The starting design was a nanobody of 113 residues, modelled against adenosylmethionine decarboxylase from Bacteroidales.

Target sequence: MKHRFKGSHILAEFYGISNTNDDKDSLKLCLENCCEQARLTLMKFDHVVFPNGGYTAFALLAESHISIHTYPEYRSIFLDVFTCGDADTMKIIDLLSDYYQPEEKQIKVIERGNDNLNMQ

Starting nanobody: DVQLQASGGGSVQAGGSLRLSCVASQNISRMRIMGWYRQVPGSQRERVALIYKTRSYLAGSVEGRFTISRDNAKNSIYLQMNNLKPEDSAVYYCRAIGRGDYWGQGTQVTVSS

The structures and effects described here are unverified predictions from a structural model, not measurements. Residues are numbered sequentially along each chain, without an antibody numbering scheme.

The nanobody sat across helices and an adjoining loop. Its CDR2 covered the helix bearing the target's Asp25, Leu29, Glu32 and Glu36, while framework residues Tyr37 and Arg47 reached the target's Asp23. From CDR1, Arg32 hydrogen-bonded to the backbone of the target's Asn19 and Tyr99, packed against Tyr99 and formed a salt bridge with Asp22. The CDR3 backbone also bonded to Asn19. This design served as the first running best.

## Variant 1

The predicted binding outcome for Y52M with G100L, relative to the running best, was a large loss. In CDR2, Tyr52 had rested against the target's Leu29, Cys30, Asn33 and Tyr99, and in CDR3 the Gly100 backbone had bonded to the target's Asn19. The variant found no reliable placement, so neither the lost ring nor the added bulk could be singled out.

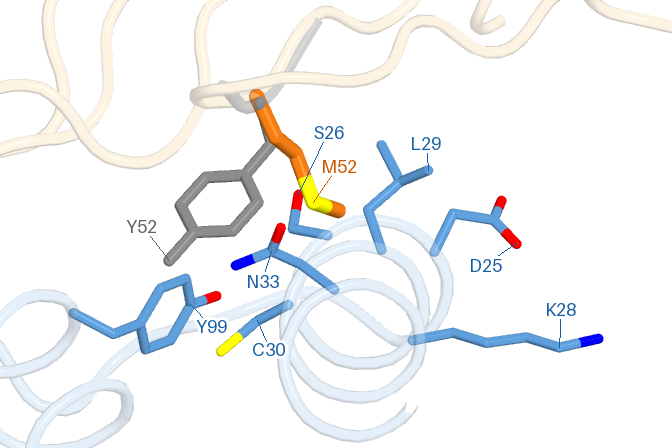
Y52M laid onto the earlier pose, with the old side chain gray, the new one orange and target residues, including Leu29, Cys30, Asn33 and Tyr99, blue. The close-ups each come from a single predicted structure, whose polar contacts are dashed; the text follows the consensus of the predictions, so the two can differ.

## Variant 2

Against the running best, Y52I, R55H, R99S and G100H together likely lost heavily on binding. Arg55 in CDR2 had formed salt bridges with the target's Glu32 and Glu36, which a shorter, mostly neutral histidine would struggle to replace. With Tyr52 and CDR3 also altered and the docking uncertain, this was only one possible cause.

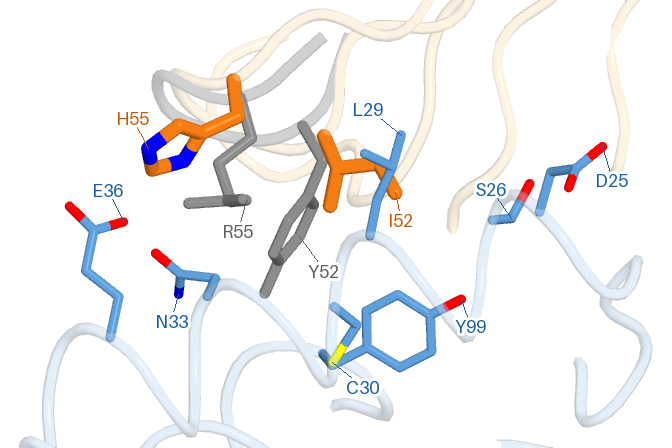
Y52I and R55H laid onto the earlier pose, near the target's Leu29, Asn33, Glu36 and Tyr99.

## Variant 3

When L50I, Y52R, R55M and G98R were made, predicted binding fell sharply. Leu50 in CDR2 had lain against the target's Asp25 and Leu29, and Gly98 in CDR3 had bonded to Asn19. No dependable complex emerged. Placing a charge on the largely nonpolar patch under the binder's Tyr52, while removing one beside the glutamates, plausibly mismatched both surfaces.

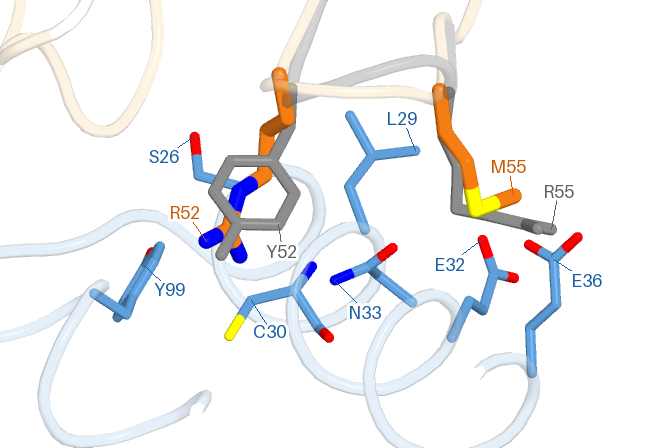
Y52R and R55M laid onto the earlier pose, near the target's Leu29, Glu32, Glu36 and Tyr99.

## Variant 4

The pair S56A and R95K moved predicted binding upward. CDR2 position 56 only grazed the target's Leu29, before and after, and CDR3 position 95 gave up a faint contact with Asp23. Elsewhere, the binder's Arg32 gained packing on the target's Tyr100, and the binder's Asp101 gained a hydrogen bond to Asn19. The benefit therefore seemed indirect. Both mutations entered the running best.

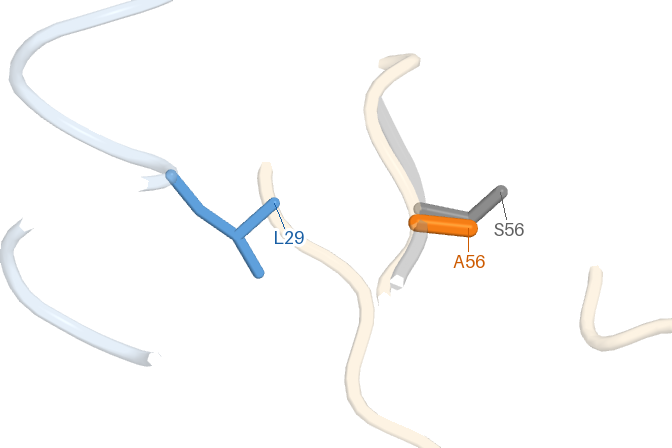
S56A beside the target's Leu29.

## Variant 5

The variant carrying R32W and I33L in CDR1 had far lower predicted affinity than the running best. Tryptophan packed on the target's Asp98, Tyr99 and Gln101 and bonded to the Asp98 backbone, but arginine's salt bridge and original hydrogen bonds were gone. Leu33 kept the target's Ser26 but lost Tyr99, and the binder's Gly98 released Asn19. New packing apparently could not repay the lost polar network.

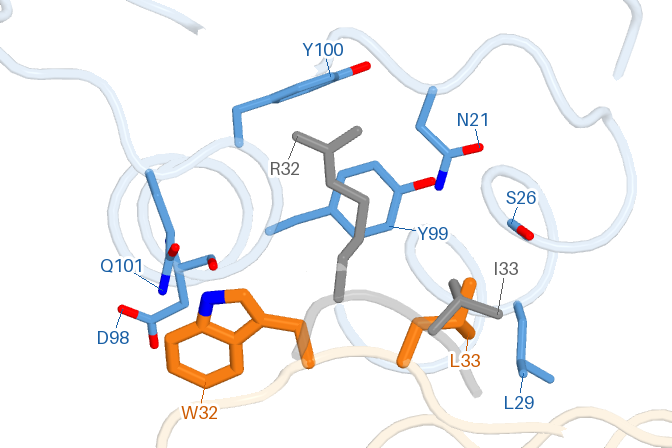
R32W and I33L near the target's Ser26, Asp98, Tyr99 and Gln101.

## Variant 6

For R32I, R55L, G98T and R99Y, the modelled outcome was a large loss of binding. The binder's Arg32 and Arg55 had each paired with acidic target residues, which their hydrocarbon replacements could not do. In CDR3, Gly98 had bonded to the target's Asn19 and Arg99 had packed on Ser18. The model could not position this variant with confidence, leaving each mutation's share unknown.

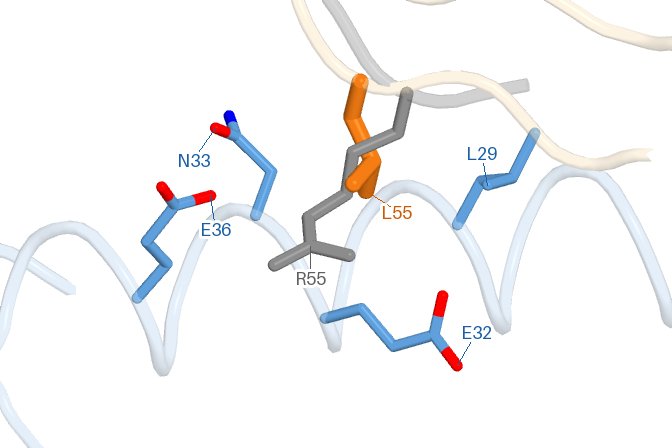
R55L near the target's Leu29, Glu32, Asn33 and Glu36.

## Variant 7

Compared with the running best, R32F, I33V, I51L and Y52R likely lost by a wide margin. The binder's Ile51 had been peripheral, but its Arg32, Ile33 and Tyr52 had all packed on the target's Tyr99. Changing them together may have dismantled the cradle around that ring, although the structure was too uncertain to show it.

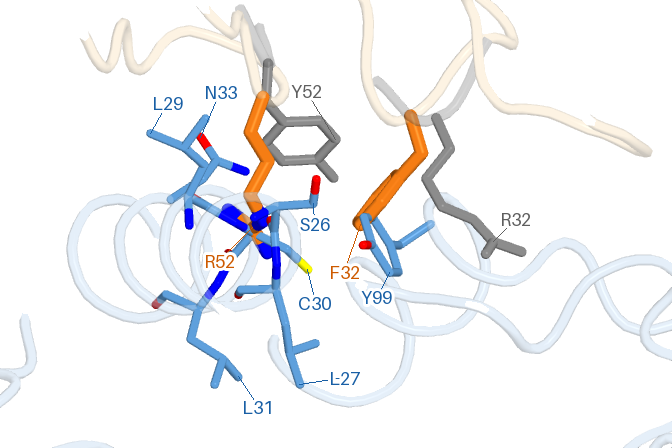
R32F and Y52R laid onto the earlier pose, near the target's Ser26, Leu29, Cys30 and Tyr99.

## Variant 8

With Y52F and G98S, predicted binding went down. Phenylalanine preserved tyrosine's packing on the target's Leu29, Cys30, Asn33 and Tyr99, whereas Ser98 lost the backbone hydrogen bond to Asn19. Glycine can adopt backbone angles unfavorable to other residues, so the serine was the likelier culprit, though a role for the missing tyrosine hydroxyl was not excluded.

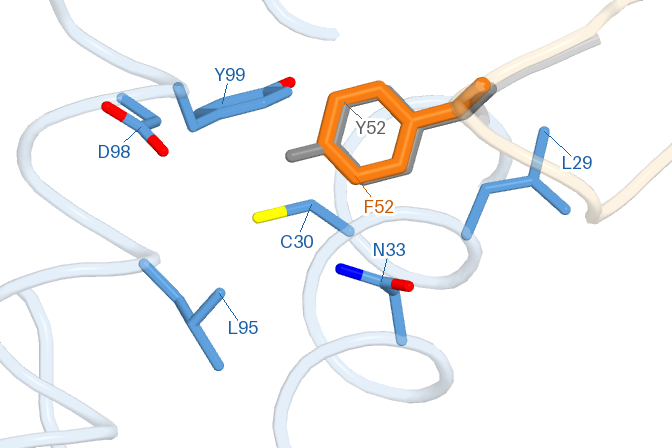
Y52F among the target's Leu29, Cys30, Asn33 and Tyr99.

## Variant 9

Taken together, Y52D, R55Y, Y57W and R99G drove predicted binding steeply downward, and no trustworthy binding mode remained. In CDR2, Tyr57 had packed on the target's Asp25 and Leu29. Besides enlarging that ring, the variant added a negative charge and removed positive ones, probably a poor match for an acidic helix.

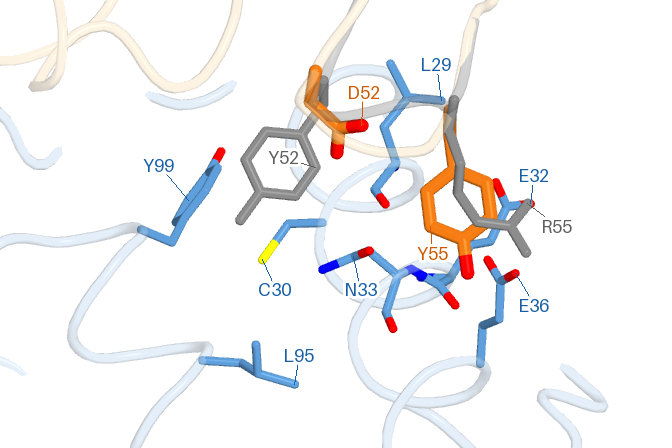
R55Y and Y52D laid onto the earlier pose, near the target's Leu29, Glu32, Glu36 and Tyr99.

## Variant 10

The single mutation Y57K gave higher predicted affinity than the running best. Lysine kept the packing on the target's Asp25 but left Leu29, and the binder's Arg47 also packed against Asp25. No salt bridge from the lysine appeared, yet its positive charge probably suited this acidic region better than an aromatic ring. Y57K was carried forward.

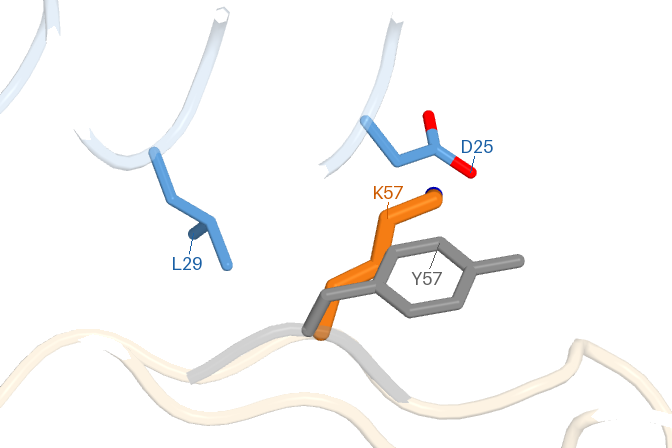
Y57K beside the target's Asp25 and Leu29.

## Variant 11

The expected result of R32S, L50Y, K53R and R99Q was a large loss of binding. Serine lacked the reach and charge that had tied Arg32 to the target's Asp22, and tyrosine may have crowded the space Leu50 filled beside Leu29. K53R conserved the CDR2 charge that had paired with the target's Asp98. Without a credible docked structure, these readings stayed tentative.

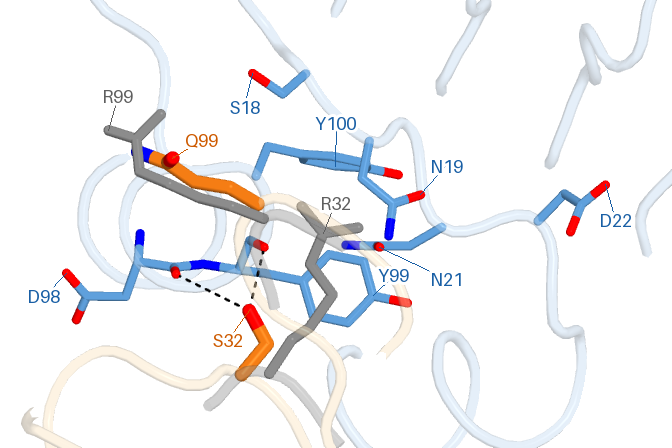
R32S and R99Q near the target's Ser18, Asn19, Asp22 and Tyr99.

## Variant 12

Applied to the updated running best, Y52M and G100L likely lost badly on binding. Methionine reached the target's Leu29, Cys30 and Asn33 but missed Tyr99, suggesting that a ring spanned this patch better. Binder position 100 only brushed Asn19 with either residue. The binder's Arg55 gained packing on Leu29, but its Lys57 left Asp25 and approached the like-charged target Lys28.

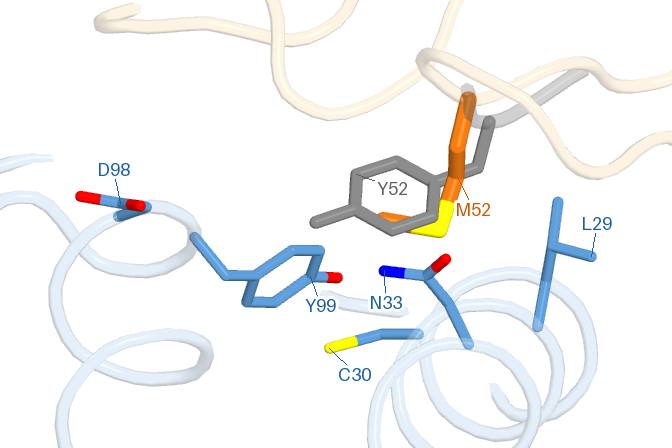
Y52M near the target's Leu29, Cys30, Asn33 and Tyr99.

## Variant 13

When M31F, I33N, I97Q and R99K were introduced, predicted binding rose. In CDR3, Gln97 replaced a marginal isoleucine contact with hydrogen bonds to the target's Asp22 and the Asn21 backbone, and the Lys99 backbone bonded to Ser18. In CDR1, Phe31 made no lasting contact, and the binder's Asn33 loosened the packing on the target's Ser26 and Tyr99. The binder's Leu50 and Arg55 gained packing on Ser26 and Leu29, respectively.

A better polar match to the target loop was a plausible explanation, but no mutation was isolated. All four joined the running best.

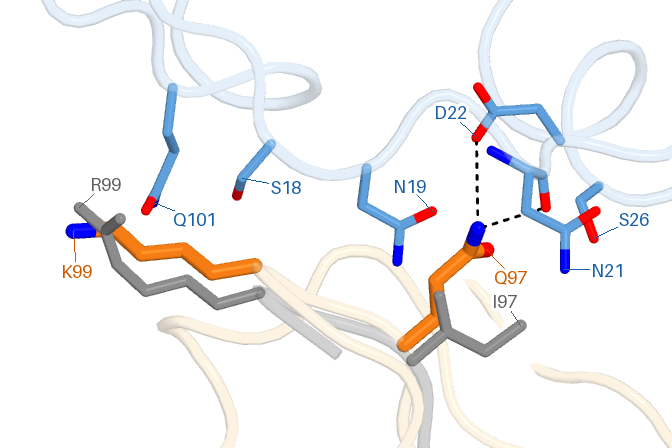
R99K and I97Q beside the target's Ser18, Asn19, Asn21 and Asp22.

## Variant 14

The set N33I, G98T, K99V and D101T shifted predicted binding far downward. Ile33 regained its packing on the target's Ser26 and Tyr99, but the binder's positions 97, 98, 99 and 101 all lost hydrogen bonds to the loop containing Ser18, Asn19 and Asn21. Threonine and valine branch close to the backbone and may have distorted CDR3.

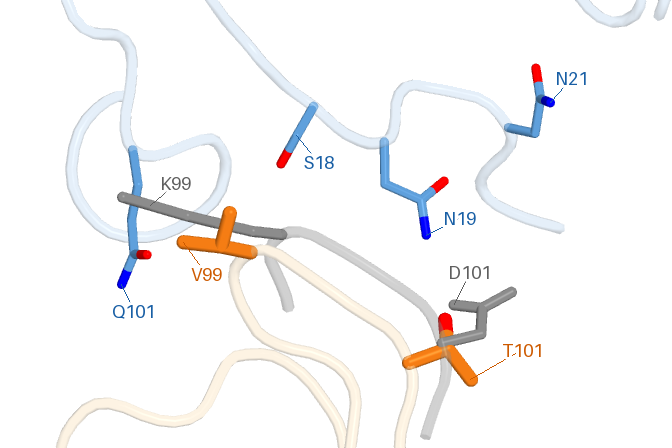
K99V and D101T near the target's Ser18, Asn19, Asn21 and Gln101.

## Variant 15

The reversion K95R had lower predicted affinity than the running best. Neither side chain touched the target consistently, yet the binder's Gln97 lost its bond to the Asn21 backbone, Gly100 its bond to Asn19, and Arg55 its packing on Leu29. Lysine perhaps helped by shaping CDR3 from its base, which would also fit variant 4.

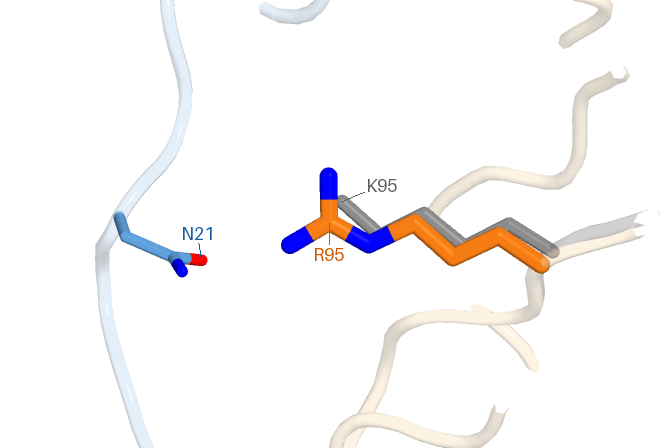
K95R with the target's Asn21.

## Variant 16

For R32F with K99D, the predicted binding outcome was a loss. Phenylalanine packed on the target's Asn19, Asn21, Tyr99 and Tyr100 but could not reproduce arginine's polar contacts. Asp99 lost the backbone bond to Ser18, and the binder's Gly100 and Asp101 lost theirs to Asn19. Gains elsewhere, including a salt bridge from Lys57 to the target's Asp25, apparently fell short.

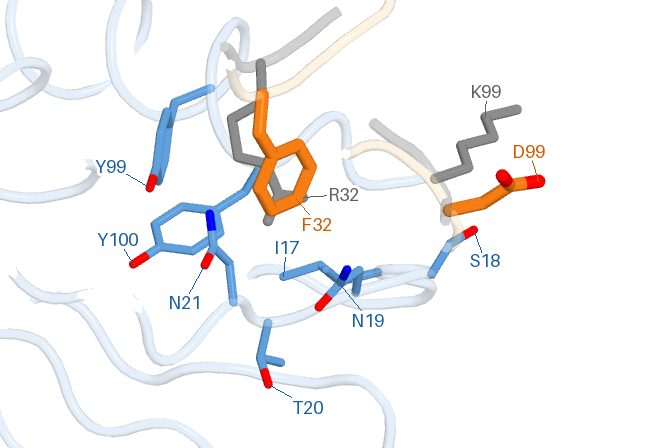
R32F and K99D near the target's Ser18, Asn19, Asn21, Tyr99 and Tyr100.

## Variant 17

Against the running best, R32Y alone likely lost heavily on binding. Tyrosine retained only the packing on the target's Tyr99. The binder's Asn33 gained a hydrogen bond to Ser26, but its Lys53, Gln97 and Gly98 lost polar contacts with the target's Asp98, Asn21 and Asn19, respectively. Arginine's charge and hydrogen bonds thus appeared to hold neighboring parts of the interface in place.

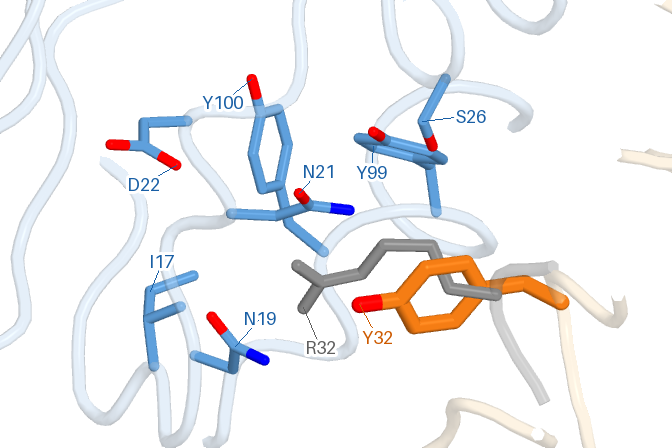
R32Y near the target's Asn19, Asp22, Tyr99 and Tyr100.

## The final design

Variant 13 was the best overall, carrying M31F, I33N, S56A, Y57K, R95K, I97Q and R99K. Its interface was confidently modelled, and its predicted binding was far better than that of the starting design.

Final nanobody: DVQLQASGGGSVQAGGSLRLSCVASQNISRFRNMGWYRQVPGSQRERVALIYKTRAKLAGSVEGRFTISRDNAKNSIYLQMNNLKPEDSAVYYCKAQGKGDYWGQGTQVTVSS

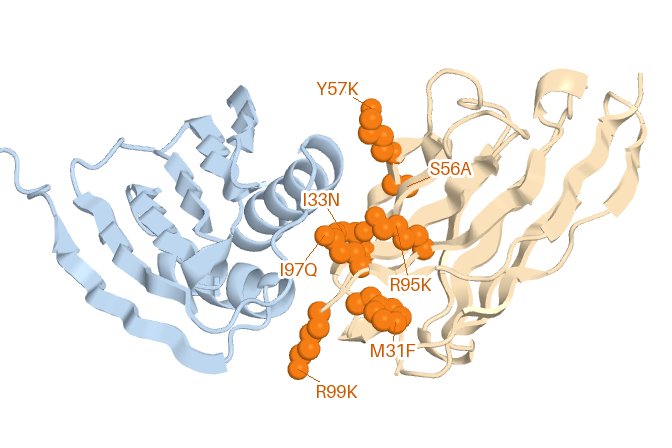
The final complex, with the target pale blue, the binder pale orange and side chains that differ from the start as orange spheres.

The predictions favored arginine at binder position 32, linking the target's Asn19, Asp22 and Tyr99. Every variant that replaced it fared worse. They also favored positive side chains facing the target's acids: Arg47 and Lys57 near Asp25, Lys53 at Asp98, and Arg55 at Glu36. Around the target's Leu29, the best design kept Leu50 and an aromatic Tyr52, although neither was tested alone.

Along the target loop from Ser18 to Asp22, the predictions favored hydrogen-bond partners: the binder's Gln97 and Asp101 and the backbone of Gly98, Lys99 and Gly100, with Lys95 apparently supporting them. The changes they disfavored, mostly in combination, were trading the binder's charged contacts for hydrophobic bulk, removing its ring at position 52, and adding side chains to these CDR3 glycines.